# Mutating an antibody Fv against a CBS-domain protein

The target is a CBS-domain-containing protein from Methanopyrus kandleri.

Target sequence: MPERLYVRDYMVVGVAQVRMTDTVRDAVREMARAGVHGLAVVGLDGELVGVLEEEHIMDLVVERRGDWADILETPVEKVMNPEPAIV

Starting Fv, numbered sequentially along each chain: VH: QVQLQESGGGLVNLGGSMTLSCVASGFIFSISEMSWVRQTPEKTLELVAAITGHGSSTYYPDTLKGRVTISRDNAKKTLYLQMSSLNFEDTALYYCARDVFIFRALAYWGQGTTVTVSS VL: DIELTQSPPSLPVSLGDQVSISCRSSQSLLTFYGRNYLHWYLQKPGQSPKLVIYKVSNRFSGVPDRFSGSGSGTDFTLKISRVAAEDLGLYFCSQNRRDPVTFGSGTKLEIK

A model of the two together, with the target as the first chain:
Amino acid sequence: MPERLYVRDYMVVGVAQVRMTDTVRDAVREMARAGVHGLAVVGLDGELVGVLEEEHIMDLVVERRGDWADILETPVEKVMNPEPAIV
Amino acid sequence: QVQLQESGGGLVNLGGSMTLSCVASGFIFSISEMSWVRQTPEKTLELVAAITGHGSSTYYPDTLKGRVTISRDNAKKTLYLQMSSLNFEDTALYYCARDVFIFRALAYWGQGTTVTVSS
Amino acid sequence: DIELTQSPPSLPVSLGDQVSISCRSSQSLLTFYGRNYLHWYLQKPGQSPKLVIYKVSNRFSGVPDRFSGSGSGTDFTLKISRVAAEDLGLYFCSQNRRDPVTFGSGTKLEIK
């Protein structure tokens, strides 16, 4: 199995993205800016490392009982689906 | 297929330190959230630590914070657990386990490595 | 932490019996979109835990259809319709809804 997948290998031009080290705050801003409900998540070399969907954020909101300071500062990597191309 | 092989257990003195290792193969290690789970002699299972695929988030139970550290070397496909200030309650079989996101579960476990704390 | 209470702690059976194991959670395991992150493991003697059922009712790969799971929120059940010798061992429920992952106290399925 390949160790790493790159975003350009699987993307159509213009797909919204965030870095895995960005926060949920950054992700929500990008979803709003681009008018989308999901983001490609990229690593340090631009490789695809996961997909973050609104569903994942809403599950976090329930888990943290609406503690928005905690929710918004959570790293994208903690919340994302890291296995988007493996199933 | 998925293989997880723990090592580094053994007999350790009260108050001592040790490091456990887990070598992984058969899956993309660098994207997988990994955990250490221990089983006491009474067969109770307890999470010891968890770490995201690239290490941006770690988790430790409050009772273990300050004396355990989880880390990973994705180039070597190896997970580590450092423990210090060991006490008798740390005597257990320590498992390396892989979380699989679509299951939201620790789906694959190694065979475990035994830590025995003695005086 | 979310506590998981299993009952019974020991379940003596004859081969071919139908059995049920209960798991109760101290907090709801229901997610925003209606999923429950409650799982069942079997640990056979001398082995590591093996996933049997994930997300309440989904059988893991290779698990026979005599295993079924049910429940929602706080109350969950594992059923085995015709117990076989390979089903004997220690059963744990587990939740991965909230950190930390926690495990039930275990139910030992053993020959009567």

All structures and binding effects described here are computed predictions, not laboratory measurements.

## 1. Heavy I31V and F101R

Heavy I31 rests against target P82, and heavy F101 against target H56, M80, N81 and P82. Would swapping in I31V and F101R upgrade predicted binding?

No, it is a downgrade. The variant finds no reliable placement, perhaps because arginine cannot reproduce the ring's broad packing.

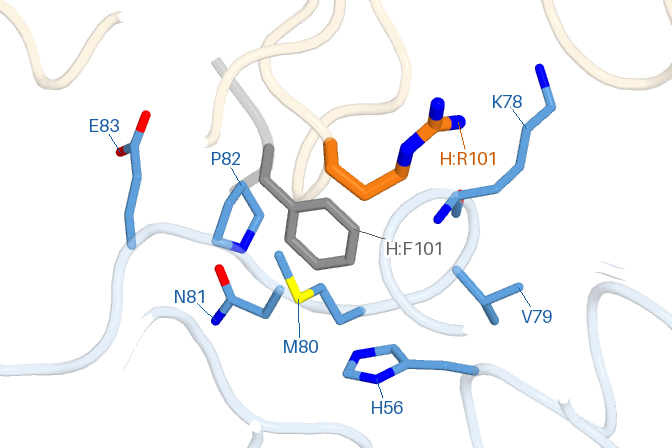
Heavy F101R near target H56 and M80–E83, with the old side chain gray, the new one orange and target residues blue. Each close-up shows one of several predicted models, with close polar atoms joined by dashes; the text follows the consensus of the predictions, so the two can differ.

## 2. Heavy G55K and F101S, light T31Y

Heavy G55 grazes target E77, heavy F101 covers the patch around target P82, and light T31 touches target D59. True or false: with G55K, F101S and T31Y, predicted binding is weaker than the baseline's?

True, and the binding position becomes uncertain. Losing the ring may contribute, as may crowding from the enlarged side chains.

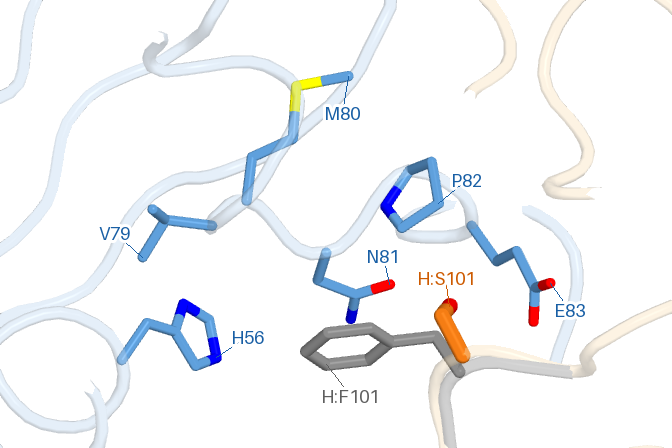
Heavy F101S, overlaid on the baseline pose, near target H56 and V79–E83.

## 3. Heavy E33R, light Y33V

Heavy E33 forms a salt bridge with target K78, and light Y33 leans on target E55. Would E33R and Y33V change predicted binding?

Yes, it weakens. No dependable pose emerges. Placing a positive charge beside target K78 is a plausible cause, though neither mutation is tested alone.

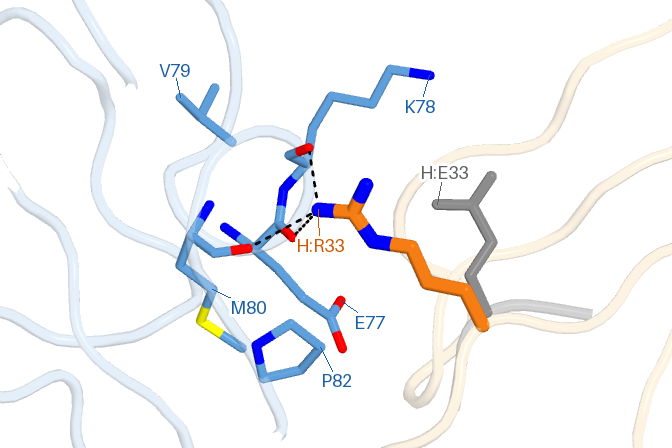
Heavy E33R near target E77, K78 and V79.

## 4. Heavy H54R, light R98D

Heavy H54 touches target M20 and V49 and hydrogen-bonds to target E77. Light R98 hydrogen-bonds to the backbone of target E63, near the like charge of target R65. What is the predicted outcome of H54R and R98D?

Reduced binding. The fit is unresolved, but arginine may suit the nonpolar M20 and V49 poorly, outweighing any relief of repulsion.

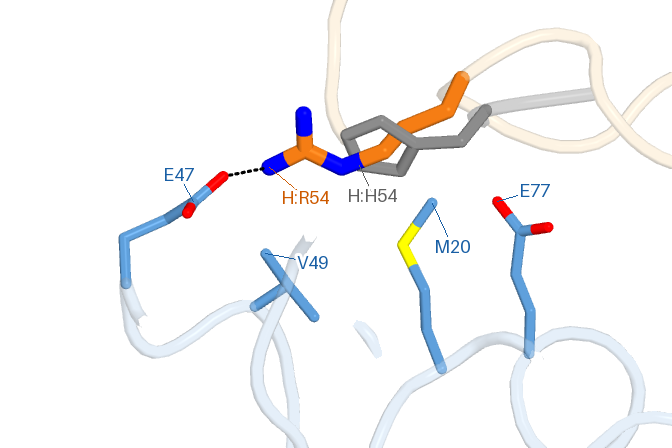
Heavy H54R near target M20, V49 and E77.

## 5. Light F32R and R98F

Light F32 lies against target M58 and V62, with a backbone hydrogen bond to target D59, while light R98 holds target E63. What do F32R and R98F do to predicted affinity?

They reduce it, so the starting design remains the baseline. The variant has no convincing pose, possibly because a charge replaces a ring facing hydrophobic residues.

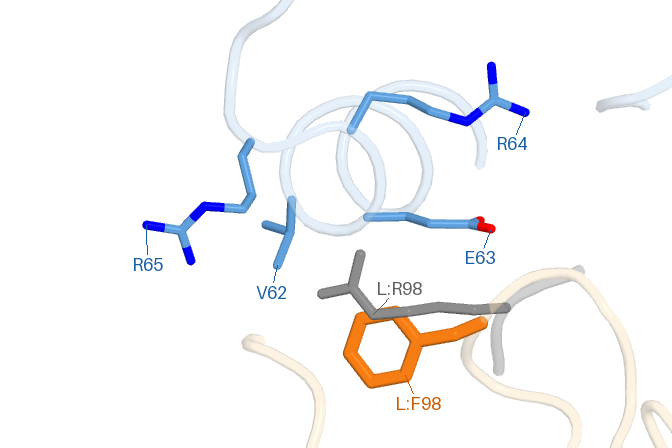
Light R98F near target V62–R65.

## 6. Heavy F27S and S56T

Heavy F27 has no stable target contact, while heavy S56 hydrogen-bonds to target E77 through backbone and side chain. Suppose F27S and S56T go in: is that a predicted upgrade?

Yes, and both enter the baseline. S27 still lacks steady contact, and T56 keeps the E77 bonds, while heavy R104 and light R97 lose their links to target D59. Threonine may stiffen the loop, but the contacts do not explain the gain.

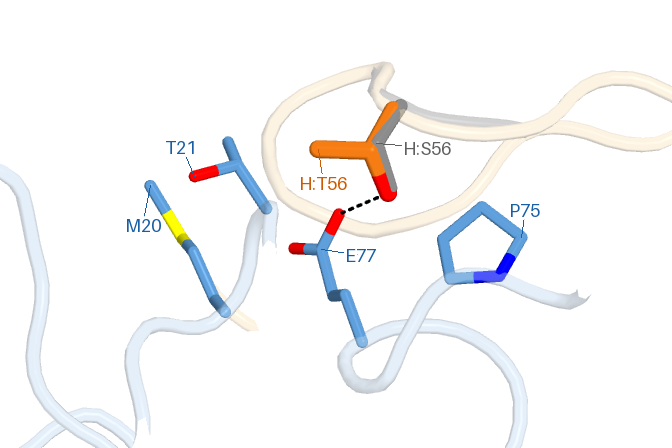
Heavy S56T near target M20, T21, P75 and E77.

## 7. Heavy I31V, light Y33K

Heavy I31 now touches target P82 and E83, and light Y33 touches target E55 and M58. True or false: I31V with Y33K is predicted to bind less tightly than the baseline?

False; predicted binding tightens, and both are kept. V31 only brushes P82, K33 rests on E55, and light F32 loses target V62. Lysine plausibly complements this acidic helix. I31V is tolerated here, casting suspicion on heavy F101R in variant 1.

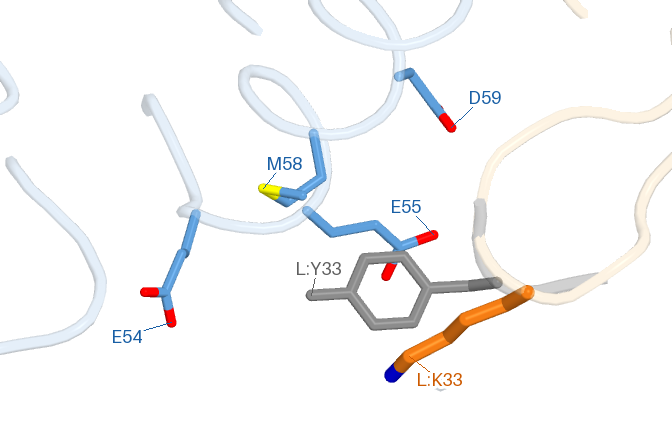
Light Y33K near target E54, E55, M58 and D59.

## 8. Heavy T56N, D99E and F101R

Heavy T56 hydrogen-bonds to target E77, heavy D99 skims target E83, and heavy F101 covers target H56 and M80–P82. Would T56N, D99E and F101R alter modelled binding?

Yes, it becomes far weaker. The variant cannot be placed reliably. F101R is again suspect, and removing the threonine hydroxyl may add to the cost.

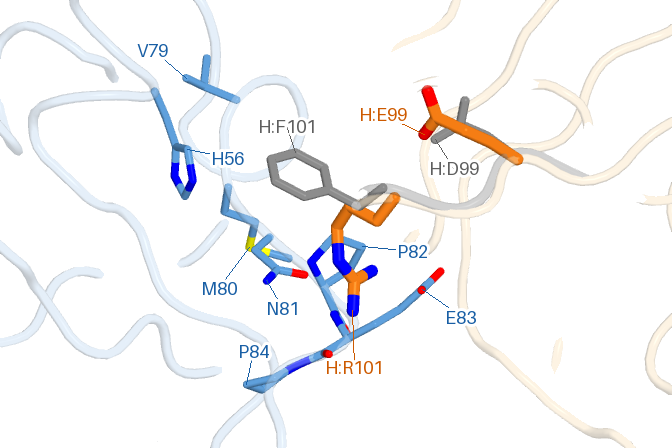
Heavy F101R and D99E, overlaid on the baseline pose, near target H56 and V79–P84.

## 9. Heavy S57M, F101Y and I102V

Heavy S57 touches target K78, heavy F101 covers its usual patch, and heavy I102 has no lasting contact. How does predicted binding respond to S57M, F101Y and I102V?

It falls, and the baseline stands. M57 still touches K78, Y101 hydrogen-bonds to target H56 and E83 but leaves target M80, and V102 grazes E83. Light Y37 loses its bond to target D59, and light R97 its packing against target V62. The new bonds apparently fail to repay these losses.

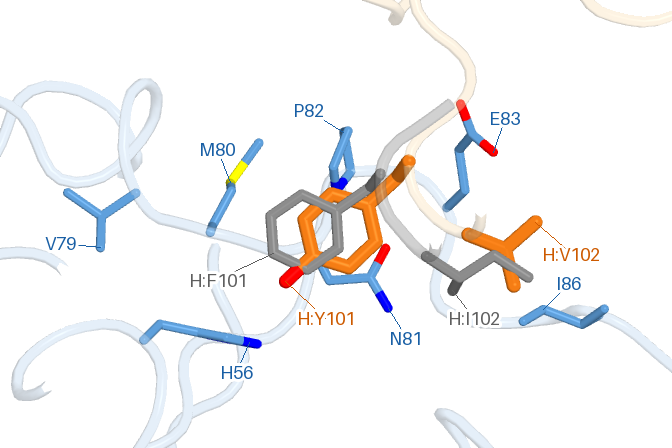
Heavy F101Y and I102V near target H56 and M80–E83.

## 10. Heavy R98S, light R98L

Heavy R98 now scarcely reaches target E83, while light R98 rests on target E63 near target R65. Put simply, what do heavy R98S and light R98L do to expected affinity?

They cut it sharply and are dropped. Heavy S98 lacks steady contact, and light L98 still touches E63. Heavy F101 gains packing on E83 and light D99 a salt bridge to target R64, while light Y37 loses target D59. These shifts do not account for so large a decline.

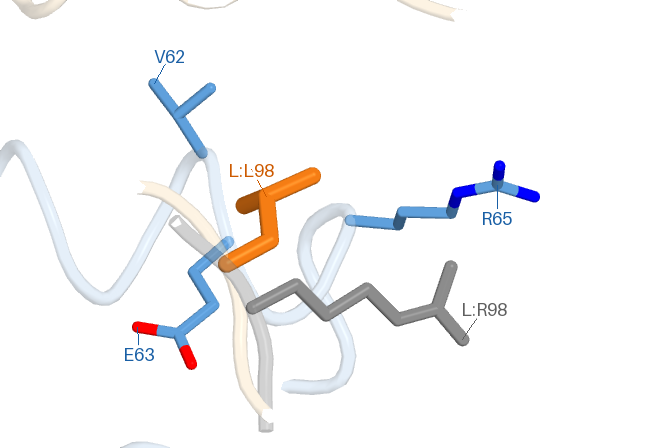
Light R98L near target V62, E63 and R65.

## 11. Heavy T52N, light D99N

Heavy T52 hydrogen-bonds to target E77 and touches target K78. Light D99 pairs with K78 and makes a backbone hydrogen bond to target E63. Would T52N with D99N be a predicted upgrade?

No, a downgrade, so neither is kept. The Fv adopts a different pose in which neither asparagine holds the target, suggesting that the E77 and K78 contacts help orient it.

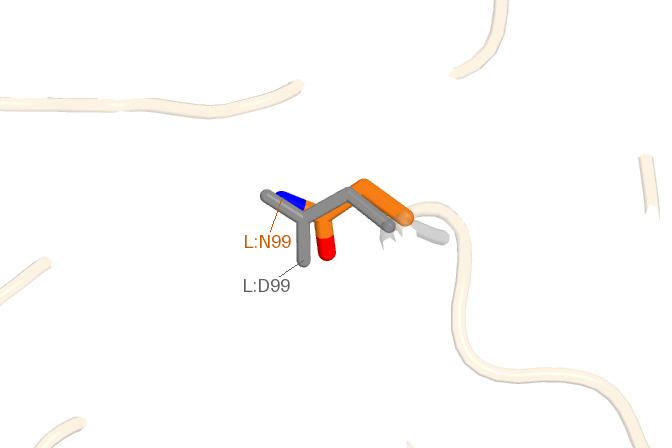
Light D99N, with the old binder overlaid on the new pose and no target residue within drawing range.

## 12. Heavy I102S, light Q27E

Heavy I102 has no consistent contact, and light Q27 hydrogen-bonds to target R65. True or false: I102S with Q27E loosens predicted binding?

False; it tightens, and both join the baseline. S102 brushes target E83, and E27 forms a salt bridge with R65. That charge pairing is the likelier contributor, though it is not isolated.

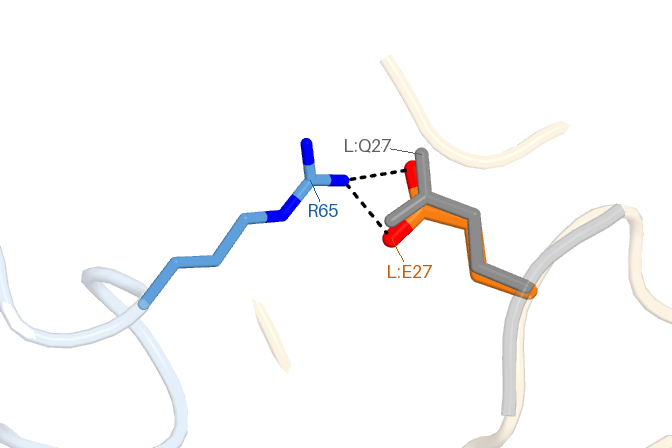
Light Q27E beside target R65.

## 13. Heavy H54R and F101H

Heavy H54 contacts target M20, V49 and E77, while heavy F101 now spans target H56 and M80–E83. Would H54R and F101H make any difference to computed binding?

Yes, it is much weaker, and the baseline stays. R54 keeps the packing but lacks the side-chain bond to E77. H101 loses H56, M80 and a backbone bond to E83. Light K33 loses a salt bridge to target E55, although light T31 gains contact with target D59. Histidine is probably too small and polar to replace F101.

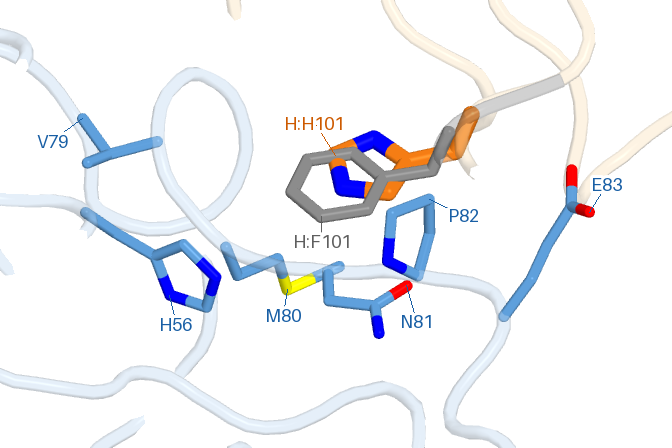
Heavy F101H near target H56 and V79–E83.

## 14. Heavy I28T and H54F, light D99E

Heavy I28 has no steady contact, heavy H54 touches target M20 and V49 while bonding to target E77, and light D99 links target E63 and K78. What is the predicted result of I28T, H54F and D99E?

Improved binding, and all are carried forward. T28 remains unengaged, and E99 preserves the aspartate's contacts. F54 keeps the packing and backbone bond but loses the side-chain bond, while heavy S102 gains a backbone bond to target E83. A nonpolar ring may suit M20 and V49 better than histidine or arginine, though the credit cannot be divided.

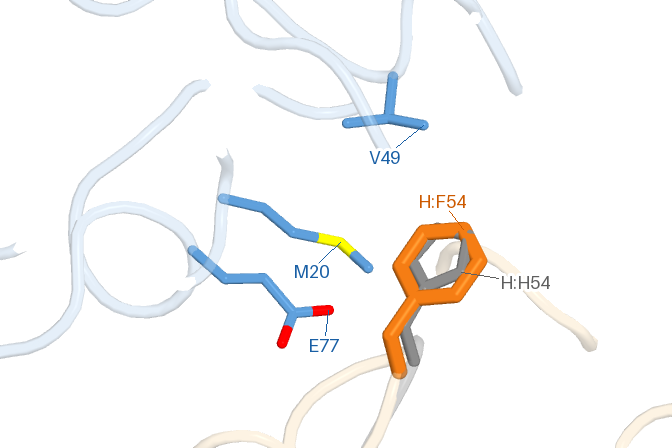
Heavy H54F near target M20, V49 and E77.

## 15. Heavy T56I and V100A

Heavy T56 touches target P75 and hydrogen-bonds to target E77, and heavy V100 just reaches target E83. What happens to predicted affinity with T56I and V100A?

It drops steeply, and neither is retained. The pose shifts, I56 adds packing against target M20 and T21 but loses the E77 hydrogen bonds, and heavy S102 loses its backbone bond to E83. The hydroxyl shared by serine and threonine seems to matter more than extra packing.

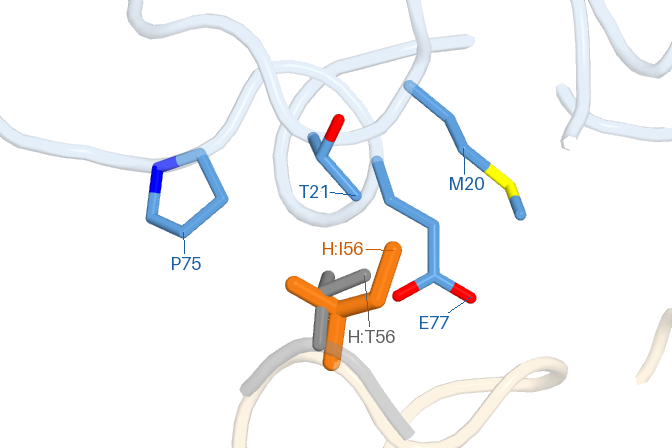
Heavy T56I near target M20, T21, P75 and E77.

## What this target wants

The best design is variant 14, with a confidently modelled interface and far better predicted binding than the start. It carries heavy F27S, I28T, I31V, H54F, S56T and I102S, plus light Q27E, Y33K and D99E.

Final sequence: VH: QVQLQESGGGLVNLGGSMTLSCVASGSTFSVSEMSWVRQTPEKTLELVAAITGFGTSTYYPDTLKGRVTISRDNAKKTLYLQMSSLNFEDTALYYCARDVFSFRALAYWGQGTTVTVSS VL: DIELTQSPPSLPVSLGDQVSISCRSSESLLTFKGRNYLHWYLQKPGQSPKLVIYKVSNRFSGVPDRFSGSGSGTDFTLKISRVAAEDLGLYFCSQNRREPVTFGSGTKLEIK

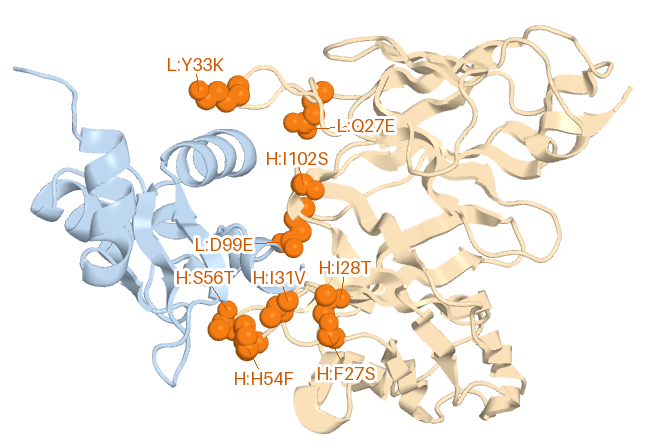
The final complex, with the target pale blue, the binder pale orange and side chains that differ from the start as orange spheres.

Mutations come in groups, so single-position preferences are inferences. The predictions favor phenylalanine at heavy 101, over target H56 and M80–E83, and at heavy 54, against target M20 and V49. They favor small hydroxyl side chains at heavy 52 and 56 for target E77, and at heavy 102 for target E83.

They also favor complementary charges: acids at heavy 33 and light 99 for target K78, an acid at light 27 for target R65, and bases at light 33, light 35 and heavy 104 for target E55 and D59, with light F32 covering target M58.

The predictions argue against replacing heavy F101, putting arginine at heavy 33, heavy 54 or light 32, removing position 98's arginine from both chains, or giving up the hydroxyls that hold target E77.